Biochemist: Which surface of human proteasome assembly chaperone 3 does this antibody Fv cover? These are the sequences, numbered sequentially along each chain.

Target: MEDTPLVISKQKTEVVCGVPTQVVCTAFSSHILVVVTQFGKMGTLVSLEPSSVASDVSKPVLTTKVLLGQDEPLIHVFAKNLVAFVSQEAGNRAVLLAVAVKDKSMEGLKALREVIRVCQVW

Starting Fv: VH: QVQLVQSGAEVKKPGASVKVSCKASGYTSTDTSVNWVRQAPGQGLEWMGDIYLKSGSAQYDKKFQGRVTMTRDTSISTAYMELSRLRSDDTAVYYCAREGLSGDGNDSYMVWGQGTTVTVSS VL: DIQMTQSPSFLSASVGDRVTITCRASQGVELFLAWYQQKPEKAPKRLIYAIDKLQSGVPSRFSGSGSGTEFTLTISSLQPEDFATYYCQQEFSYPYTFGQGTKLEIK

Here is the predicted structure of the unmutated complex.
Amino acid sequence: MEDTPLVISKQKTEVVCGVPTQVVCTAFSSHILVVVTQFGKMGTLVSLEPSSVASDVSKPVLTTKVLLGQDEPLIHVFAKNLVAFVSQEAGNRAVLLAVAVKDKSMEGLKALREVIRVCQVW
Amino acid sequence: QVQLVQSGAEVKKPGASVKVSCKASGYTSTDTSVNWVRQAPGQGLEWMGDIYLKSGSAQYDKKFQGRVTMTRDTSISTAYMELSRLRSDDTAVYYCAREGLSGDGNDSYMVWGQGTTVTVSS
Amino acid sequence: DIQMTQSPSFLSASVGDRVTITCRASQGVELFLAWYQQKPEKAPKRLIYAIDKLQSGVPSRFSGSGSGTEFTLTISSLQPEDFATYYCQQEFSYPYTFGQGTKLEIK
């Protein structure tokens, strides 16, 4: 209990492609929490953890795990496309993503990534 | 379909600033970014930065940090890029580009302005 | 920054040839890989986005493939209008870097 983590948080509400969207980014000592919700829903909780590849320890591979909600292959791909850049830019910190989004298209992804950047805490 | 029309060619002295405009015509959305890309004579494409039209949040390549400002005025569908403290190696064609979605269409498209030649004479 | 390296830098080919251009990223870029064509004194034109999605209006002889850090643009049967410079770009992480370009010339 000697550690007092710095908690930095930013949030933004935007209408993204016609859908009211709430984004919160919170930096903890070892993780970045990213929340992207639509329609007031909590959605799926996904953990994105860097791991080292034996031949190149400087380029960790992100492993995704659904901690809460339906575990389907699409959510893993979507989570990586939505927030893998956060882990990379944050010095390979792990990301905890809470996501409730219907539109998983590339255009929707790009728009959501821009709102996440407005909330940059890393 | 959206068309991007840029301001005319500029000749500048070292140390001056230039502000290039990029006006969208036709039906437009703000759920996208305007990218600025330059190309020096005989050289490849160089991404300078972008601005998310809805929030006005801009990101720049660190090469231009402190010298470039990207803004927009959504009321006249116009984005701007201003580059200060010009040097002879800033001589280039400057392009704006944006991804567009037709209003109710399913088509993704990429629109580039015609380019603005900026010449910095030493 | 993510470095994008194209191979080859120059390519000489004949009409009707099948050509491939490779783009290697210094780290993974997920789906955020695009291909552009540029002719002299013209703005670039996007051919492919999201690795393999053909832009509307682009002929079907163009295709993209790849994953992770290695990507390929293929022209199945080269036409006279395809002689141009080709660029890949990643849009995964700022700055959104381009490859150095591949100039495709007539043989």
């Amino acid at each position: 209990m000697e550690d007092t983590p710095l908690v930095i948080s930013k949030q933004k509400t935007e209408v993204v492609c016609g859908v009211p969207t709430q984004v919160v980014c919170t930096a903890f000592s070892s993780h970045i929490l990213v929340v992207v919700t639509q329609f007031g829903k909590m959605g799926t909780l996904v953990s994105l953890e860097p791991s080292s590849v034996a031949s190149d320890v400087s380029k960790p591979v992100l492993t995704t795990k659904v901690l809460l909600g339906q575990d389907e292959p699409l959510i893993h791909v979507f989570a990586k496309n939505l927030v893998a850049f956060v882990s990379q830019e944050a010095g390979n910190r792990a990301v905890l993503l809470a996501v409730a989004v219907k539109d998983k298209s590339m255009e929707g992804l790009k728009a959501l990534r821009e709102v996440i950047r407005v909330c940059q805490v890393w | 379909q959206v068309q991007l029309v840029q301001s005319g060619a500029e000749v500048k002295k070292p140390g001056a600033s230039v502000k290039v405009s990029c006006k969208a015509s036709g039906y437009t959305s703000t759920d996208t970014s305007v990218n600025w890309v330059r190309q020096a004579p005989g050289q490849g494409l160089e991404w300078m930065g972008d601005i998310y039209l809805k929030s006005g949040s801009a990101q720049y390549d660190k090469k231009f940090q402190g010298r470039v400002t990207m803004t927009r005025d959504t009321s006249i569908s116009t984005a701007y890029m201003e580059l200060s403290r010009l040097r002879s190696d800033d001589t280039a064609v400057y392009y704006c580009a944006r991804e567009g979605l037709s209003g109710d269409g399913n088509d993704s498209y990429m629109v580039w302005g015609q380019g603005t030649t900026v010449t910095v004479s030493s | 920054d993510i470095q994008m390296t194209q191979s080859p830098s120059f390519l000489s080919a004949s009409v009707g040839d099948r050509v491939t251009i490779t783009c290697r990223a210094s780290q993974g870029v997920e789906l955020f890989l695009a291909w552009y064509q540029q002719k002299p004194e013209k703005a670039p034109k996007r051919l492919i986005y999201a690795i393999d999605k053909l832009q509307s209006g682009v002929p079907s002889r163009f295709s993209g493939s790849g994953s992770g850090t290695e990507f390929t643009l293929t022209i199945s049967s080269l036409q006279p209008e395809d002689f141009a410079t080709y660029y890949c770009q990643q849009e995964f992480s700022y700055p959104y870097t381009f490859g150095q370009g591949t100039k495709l010339e007539i043989k």

Structural biologist: Mainly two helical stretches, around Asn81 to Gln88 and Met106 to Arg117, plus a strand and loop from Glu14 to Cys17. I label antibody residues heavy or light; all others are the target's. Every structure and binding outcome here is a computer prediction, with nothing measured.

Biochemist: How does light p.Phe92Tyr/p.Tyr94Phe compare with the parent, meaning the best design so far?

Structural biologist: It ranks far worse. In the parent, light Phe92 rests on Ala84 and Phe85, while light Tyr94 hydrogen-bonds to Glu114 and lies against Arg117. The mutant adds one hydroxyl and removes another, but cannot be placed reliably on the target, so contacts offer no explanation.

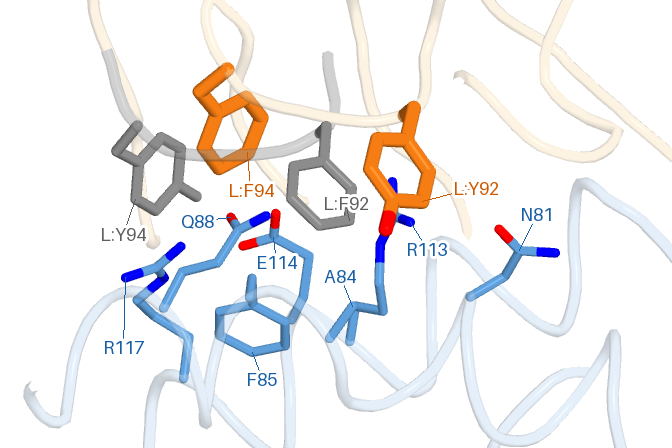
Light p.Phe92Tyr/p.Tyr94Phe, with old side chains gray, new ones orange, and target residues including Phe85, Arg113 and Glu114 blue. These views use one predicted model apiece and draw its polar contacts as dashes; the description keeps to bonds found in a majority of the models.

Biochemist: And heavy p.Asp31Glu/light p.Glu30Tyr?

Structural biologist: It underperforms badly in silico. Heavy Asp31 originally hydrogen-bonds to the Cys17 backbone, and light Glu30 grazes Lys80, Asn81 and Ala84. Again the mutant's pose is uncertain, and neither substitution can be blamed individually.

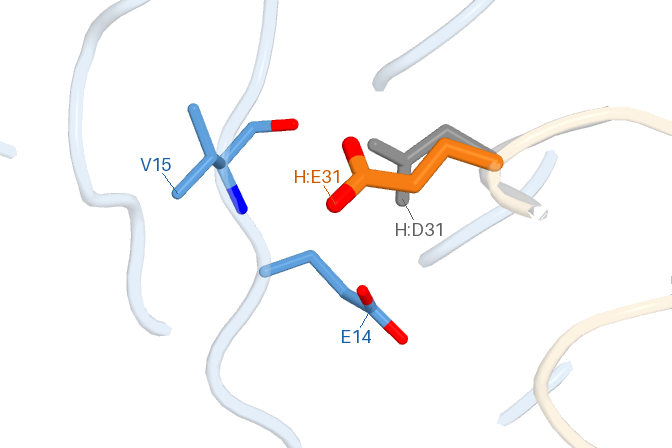
Heavy p.Asp31Glu near Glu14 and Val15, with the old binder superimposed on the new pose.

Biochemist: What about heavy p.Ser55Lys/light p.Gln27Ile?

Structural biologist: That is predicted to impair binding. Heavy Lys55 reaches further than serine, forming a salt bridge with Glu14, but also approaches the like-charged Lys12. Light Ile27 touches Gln88 without glutamine's hydrogen bond. Either cost might outweigh the salt bridge.

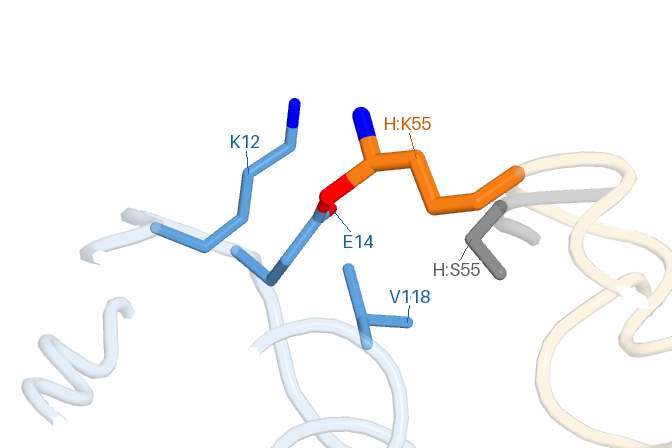
Heavy p.Ser55Lys with Lys12, Glu14 and Val118.

Biochemist: What does heavy p.Ser33Leu do?

Structural biologist: It ranks far better and becomes the parent. Serine hardly reaches Glu114, whereas leucine sits against it, and heavy Leu101 shifts from Glu107 onto Lys110 and Ala111. The larger side chain probably fills spare room along this helix, outweighing the lost hydrogen bond between light Tyr94 and Glu114.

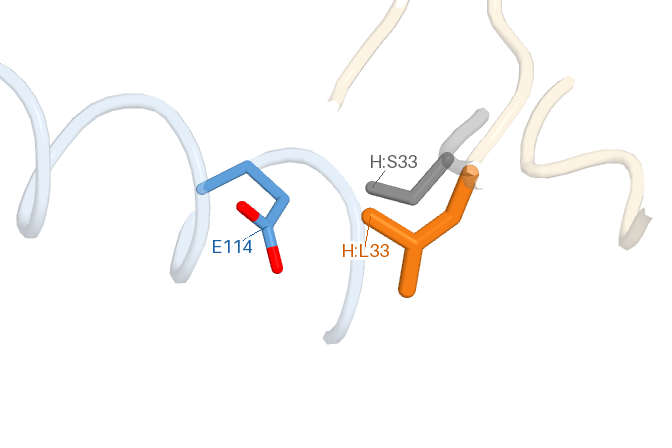
Heavy p.Ser33Leu beside Glu114.

Biochemist: How about heavy p.Asp31Glu/p.Tyr52Phe/p.Ser55Leu?

Structural biologist: This mutant outperforms the parent in silico, and all three substitutions carry forward. Heavy Glu31 hydrogen-bonds to the Cys17 backbone, where this parent's aspartate only brushes Val15. Heavy Phe52 keeps the ring contact with Glu114. Heavy Leu55 nestles against Glu14, Val115 and Val118, whereas serine just skims Val118. Covering those valines plausibly helps, though this mutant cannot apportion credit.

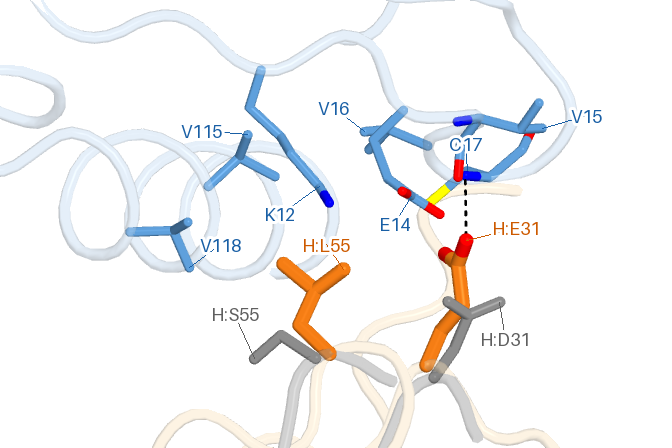
Heavy p.Asp31Glu/p.Ser55Leu with Glu14, Cys17, Val115 and Val118.

Biochemist: And heavy p.Gly103Pro/p.Asn106Asp/p.Asp107Glu, in CDR-H3?

Structural biologist: It ranks worse. Heavy Pro103 leans on Cys17, which glycine only grazes. Heavy position 106 makes no consistent contact either way, and heavy Glu107 gains only a glancing one with the target's Glu107. Proline may restrict the loop, or added negative charge may suit this acidic neighbourhood poorly.

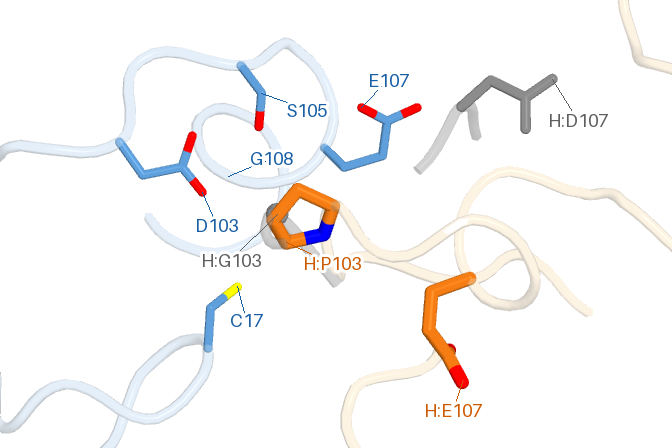
Heavy p.Gly103Pro/p.Asp107Glu near the target's Cys17, Asp103 and Glu107.

Biochemist: What happens with heavy p.Gly100Lys/light p.Ser93Leu?

Structural biologist: Predicted binding is essentially unchanged, so the parent stays. Heavy Lys100, like glycine, scarcely meets Glu107. Light Leu93 exchanges serine's hydrogen bond to Glu89 for packing against Phe85 and Gln88. The substitutions could each be neutral or could cancel.

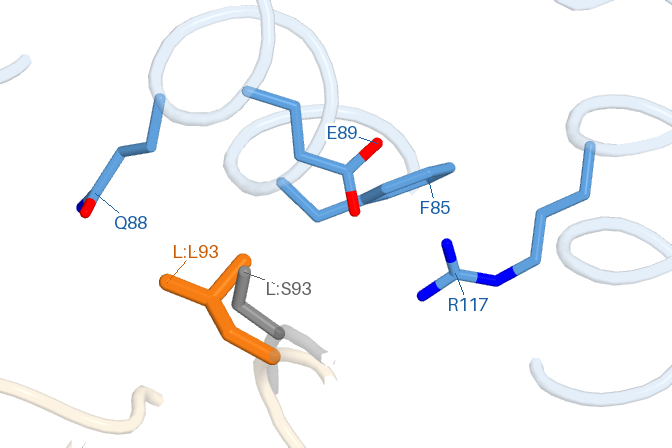
Light p.Ser93Leu with Phe85, Gln88 and Glu89.

Biochemist: And light p.Phe32Met/p.Ser93Leu?

Structural biologist: The pair is predicted to improve binding, and both are kept. Light Met32 retains phenylalanine's contacts with Asn81, Met106, Leu109 and Lys110, losing Arg113. Light Leu93 again gives up Glu89, now covering Ala84, Phe85 and Gln88. Flexible methionine may fit better between the helices, but it is never tried alone and might depend on the leucine.

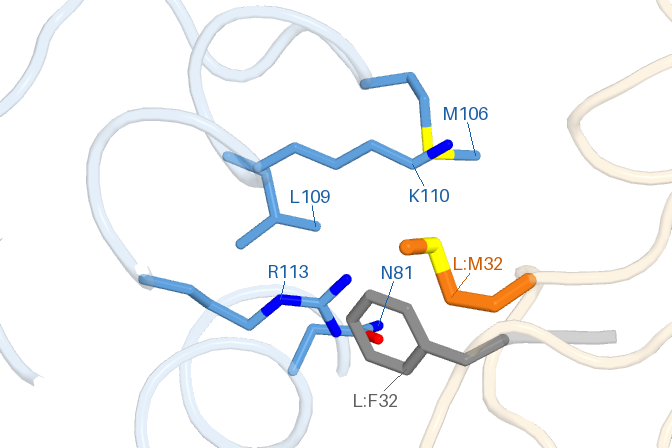
Light p.Phe32Met among Asn81, Met106, Leu109, Lys110 and Arg113.

Biochemist: What about heavy p.Ser102Asp?

Structural biologist: It ranks level with the parent and is not adopted. Both side chains merely brush Cys17, so the new charge apparently has little to engage.

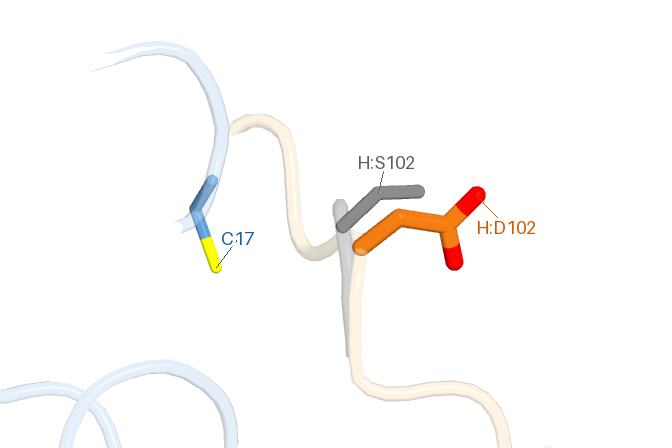
Heavy p.Ser102Asp beside Cys17.

Biochemist: How does heavy p.Glu31Leu/heavy p.Gln59Asn/light p.Ala50Leu fare?

Structural biologist: About the same in silico, leaving the parent in place. Heavy Leu31 trades the Cys17 hydrogen bond for nonpolar contact with Val16, Cys17 and Ala111. Heavy Asn59 keeps glutamine's bond to Arg117 and adds one to Glu114, while light Leu50 meets Met106 more fully than alanine. Losses elsewhere, including heavy Lys54's bond to the Val15 backbone, may offset these gains.

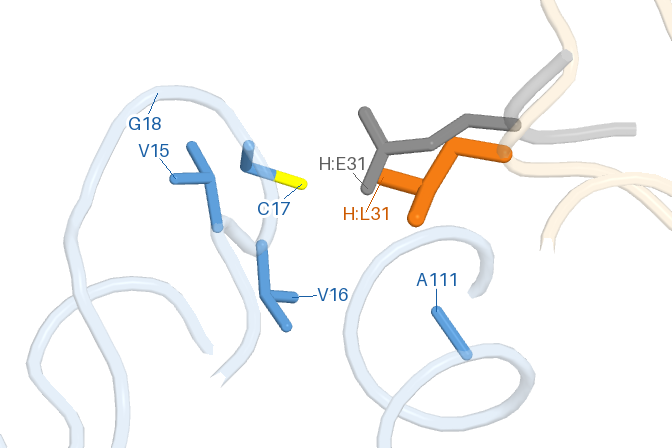
Heavy p.Glu31Leu with Val16, Cys17 and Ala111.

Biochemist: And heavy p.Glu31Phe/heavy p.Ser57Thr/light p.Tyr96His?

Structural biologist: The ranking hardly moves, so none is retained. Heavy Phe31 lies against Glu14, Val16 and Ala111 instead of bonding to Cys17. Heavy Thr57 preserves serine's bond to Glu114 and adds contact with Arg117 and Val118. Light His96, like tyrosine, only skims Arg113. Heavy Leu33 loses its packing on Lys110 and Glu114, perhaps cancelling any benefit.

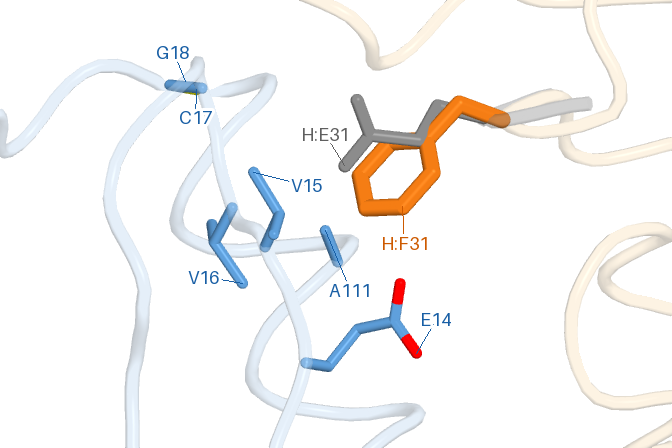
Heavy p.Glu31Phe with Glu14, Val16, Cys17 and Ala111.

Biochemist: What of heavy p.Leu55Tyr/heavy p.Tyr109His/light p.Met32Asn?

Structural biologist: It is predicted to impair binding severely. Light Asn32 hydrogen-bonds to Asn81 but abandons methionine's packing, including Met106 and Leu109, a plausible cost. Heavy Tyr55 keeps leucine's partners, reaches Glu114 and bonds to Glu14, though its bulk could disturb neighbours. Heavy His109 loses tyrosine's faint contact with Glu107.

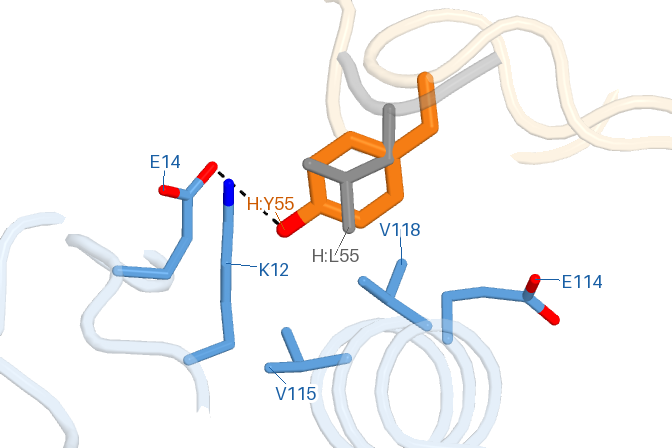
Heavy p.Leu55Tyr with Glu14, Glu114, Val115 and Val118.

Biochemist: And heavy p.Lys54His/light p.Phe92Asn?

Structural biologist: This one underperforms in silico by a wide margin. Heavy His54 hydrogen-bonds to Glu14 but lacks lysine's salt bridge there and its bond to the Val15 backbone. Light Asn92 gains hydrogen bonds to Gln88 and Arg113 while surrendering the ring's contacts with Lys80, Asn81 and Ala84. The new polar bonds seem poor compensation.

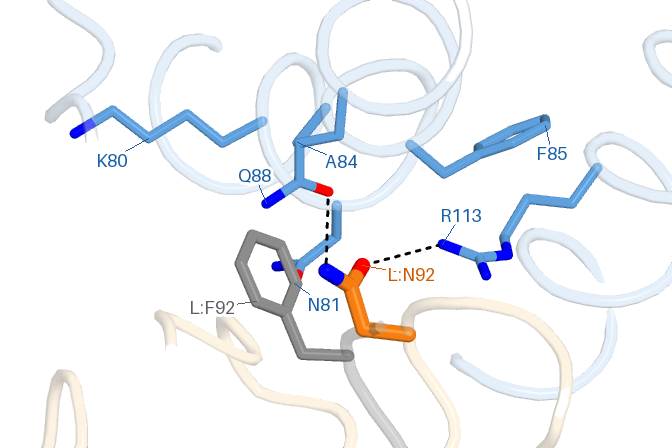
Light p.Phe92Asn with Lys80, Asn81, Ala84, Gln88 and Arg113.

Biochemist: What does heavy p.Leu55Asn do?

Structural biologist: It ranks far worse. Asparagine is similar in size to leucine but polar; it loses Val115 and barely reaches Glu14 and Val118. The neighbouring salt bridge from heavy Lys54 to Glu14 also disappears. As a lone substitution, it suggests that this position needs hydrophobic packing.

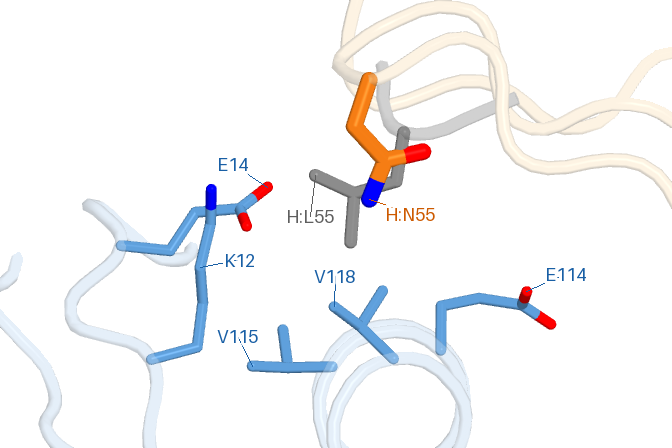
Heavy p.Leu55Asn with Glu14, Val115 and Val118.

Biochemist: Which design comes out best overall?

Structural biologist: The one carrying heavy p.Asp31Glu/p.Ser33Leu/p.Tyr52Phe/p.Ser55Leu and light p.Phe32Met/p.Ser93Leu. It ranks far better than the start, with a confidently modelled interface.

Its sequences: VH: QVQLVQSGAEVKKPGASVKVSCKASGYTSTETLVNWVRQAPGQGLEWMGDIFLKLGSAQYDKKFQGRVTMTRDTSISTAYMELSRLRSDDTAVYYCAREGLSGDGNDSYMVWGQGTTVTVSS VL: DIQMTQSPSFLSASVGDRVTITCRASQGVELMLAWYQQKPEKAPKRLIYAIDKLQSGVPSRFSGSGSGTEFTLTISSLQPEDFATYYCQQEFLYPYTFGQGTKLEIK

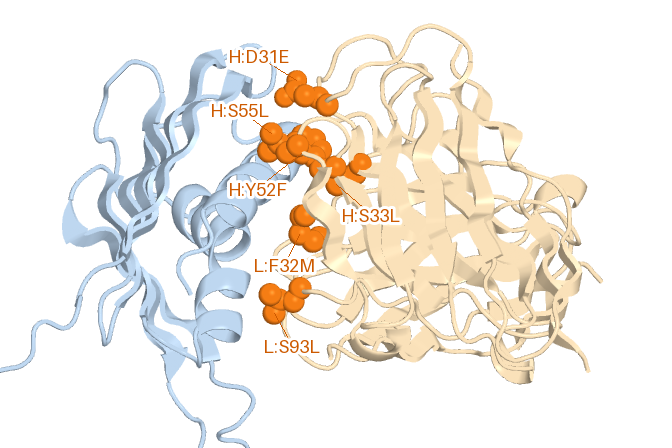
The whole final complex, with the target pale blue, the binder pale orange and side chains that differ from the start as orange spheres.

Biochemist: So what does this target want from a binder?

Structural biologist: The predictions favor nonpolar side chains against its helices. Single substitutions support heavy Leu33 against Glu114 and heavy Leu55 over Val115 and Val118. Combined substitutions point, less directly, to light Met32 beside Met106 and Leu109, light Phe92 on Ala84, and possibly light Leu93 on Phe85.

Around these, the favored design pairs charges: heavy Lys54 with Glu14, light Glu30 with Lys80, and both heavy Glu99 and light Glu91 with Lys110, although those last two are never varied. Heavy positions 31 and 102 appear more tolerant.

The predictions argue against asparagine at heavy 55 and, more tentatively, against lysine or tyrosine there, histidine at heavy 54, and asparagine at light 32 or 92. Mutants that give up their nonpolar contacts at these sites rank poorly even when they gain hydrogen bonds.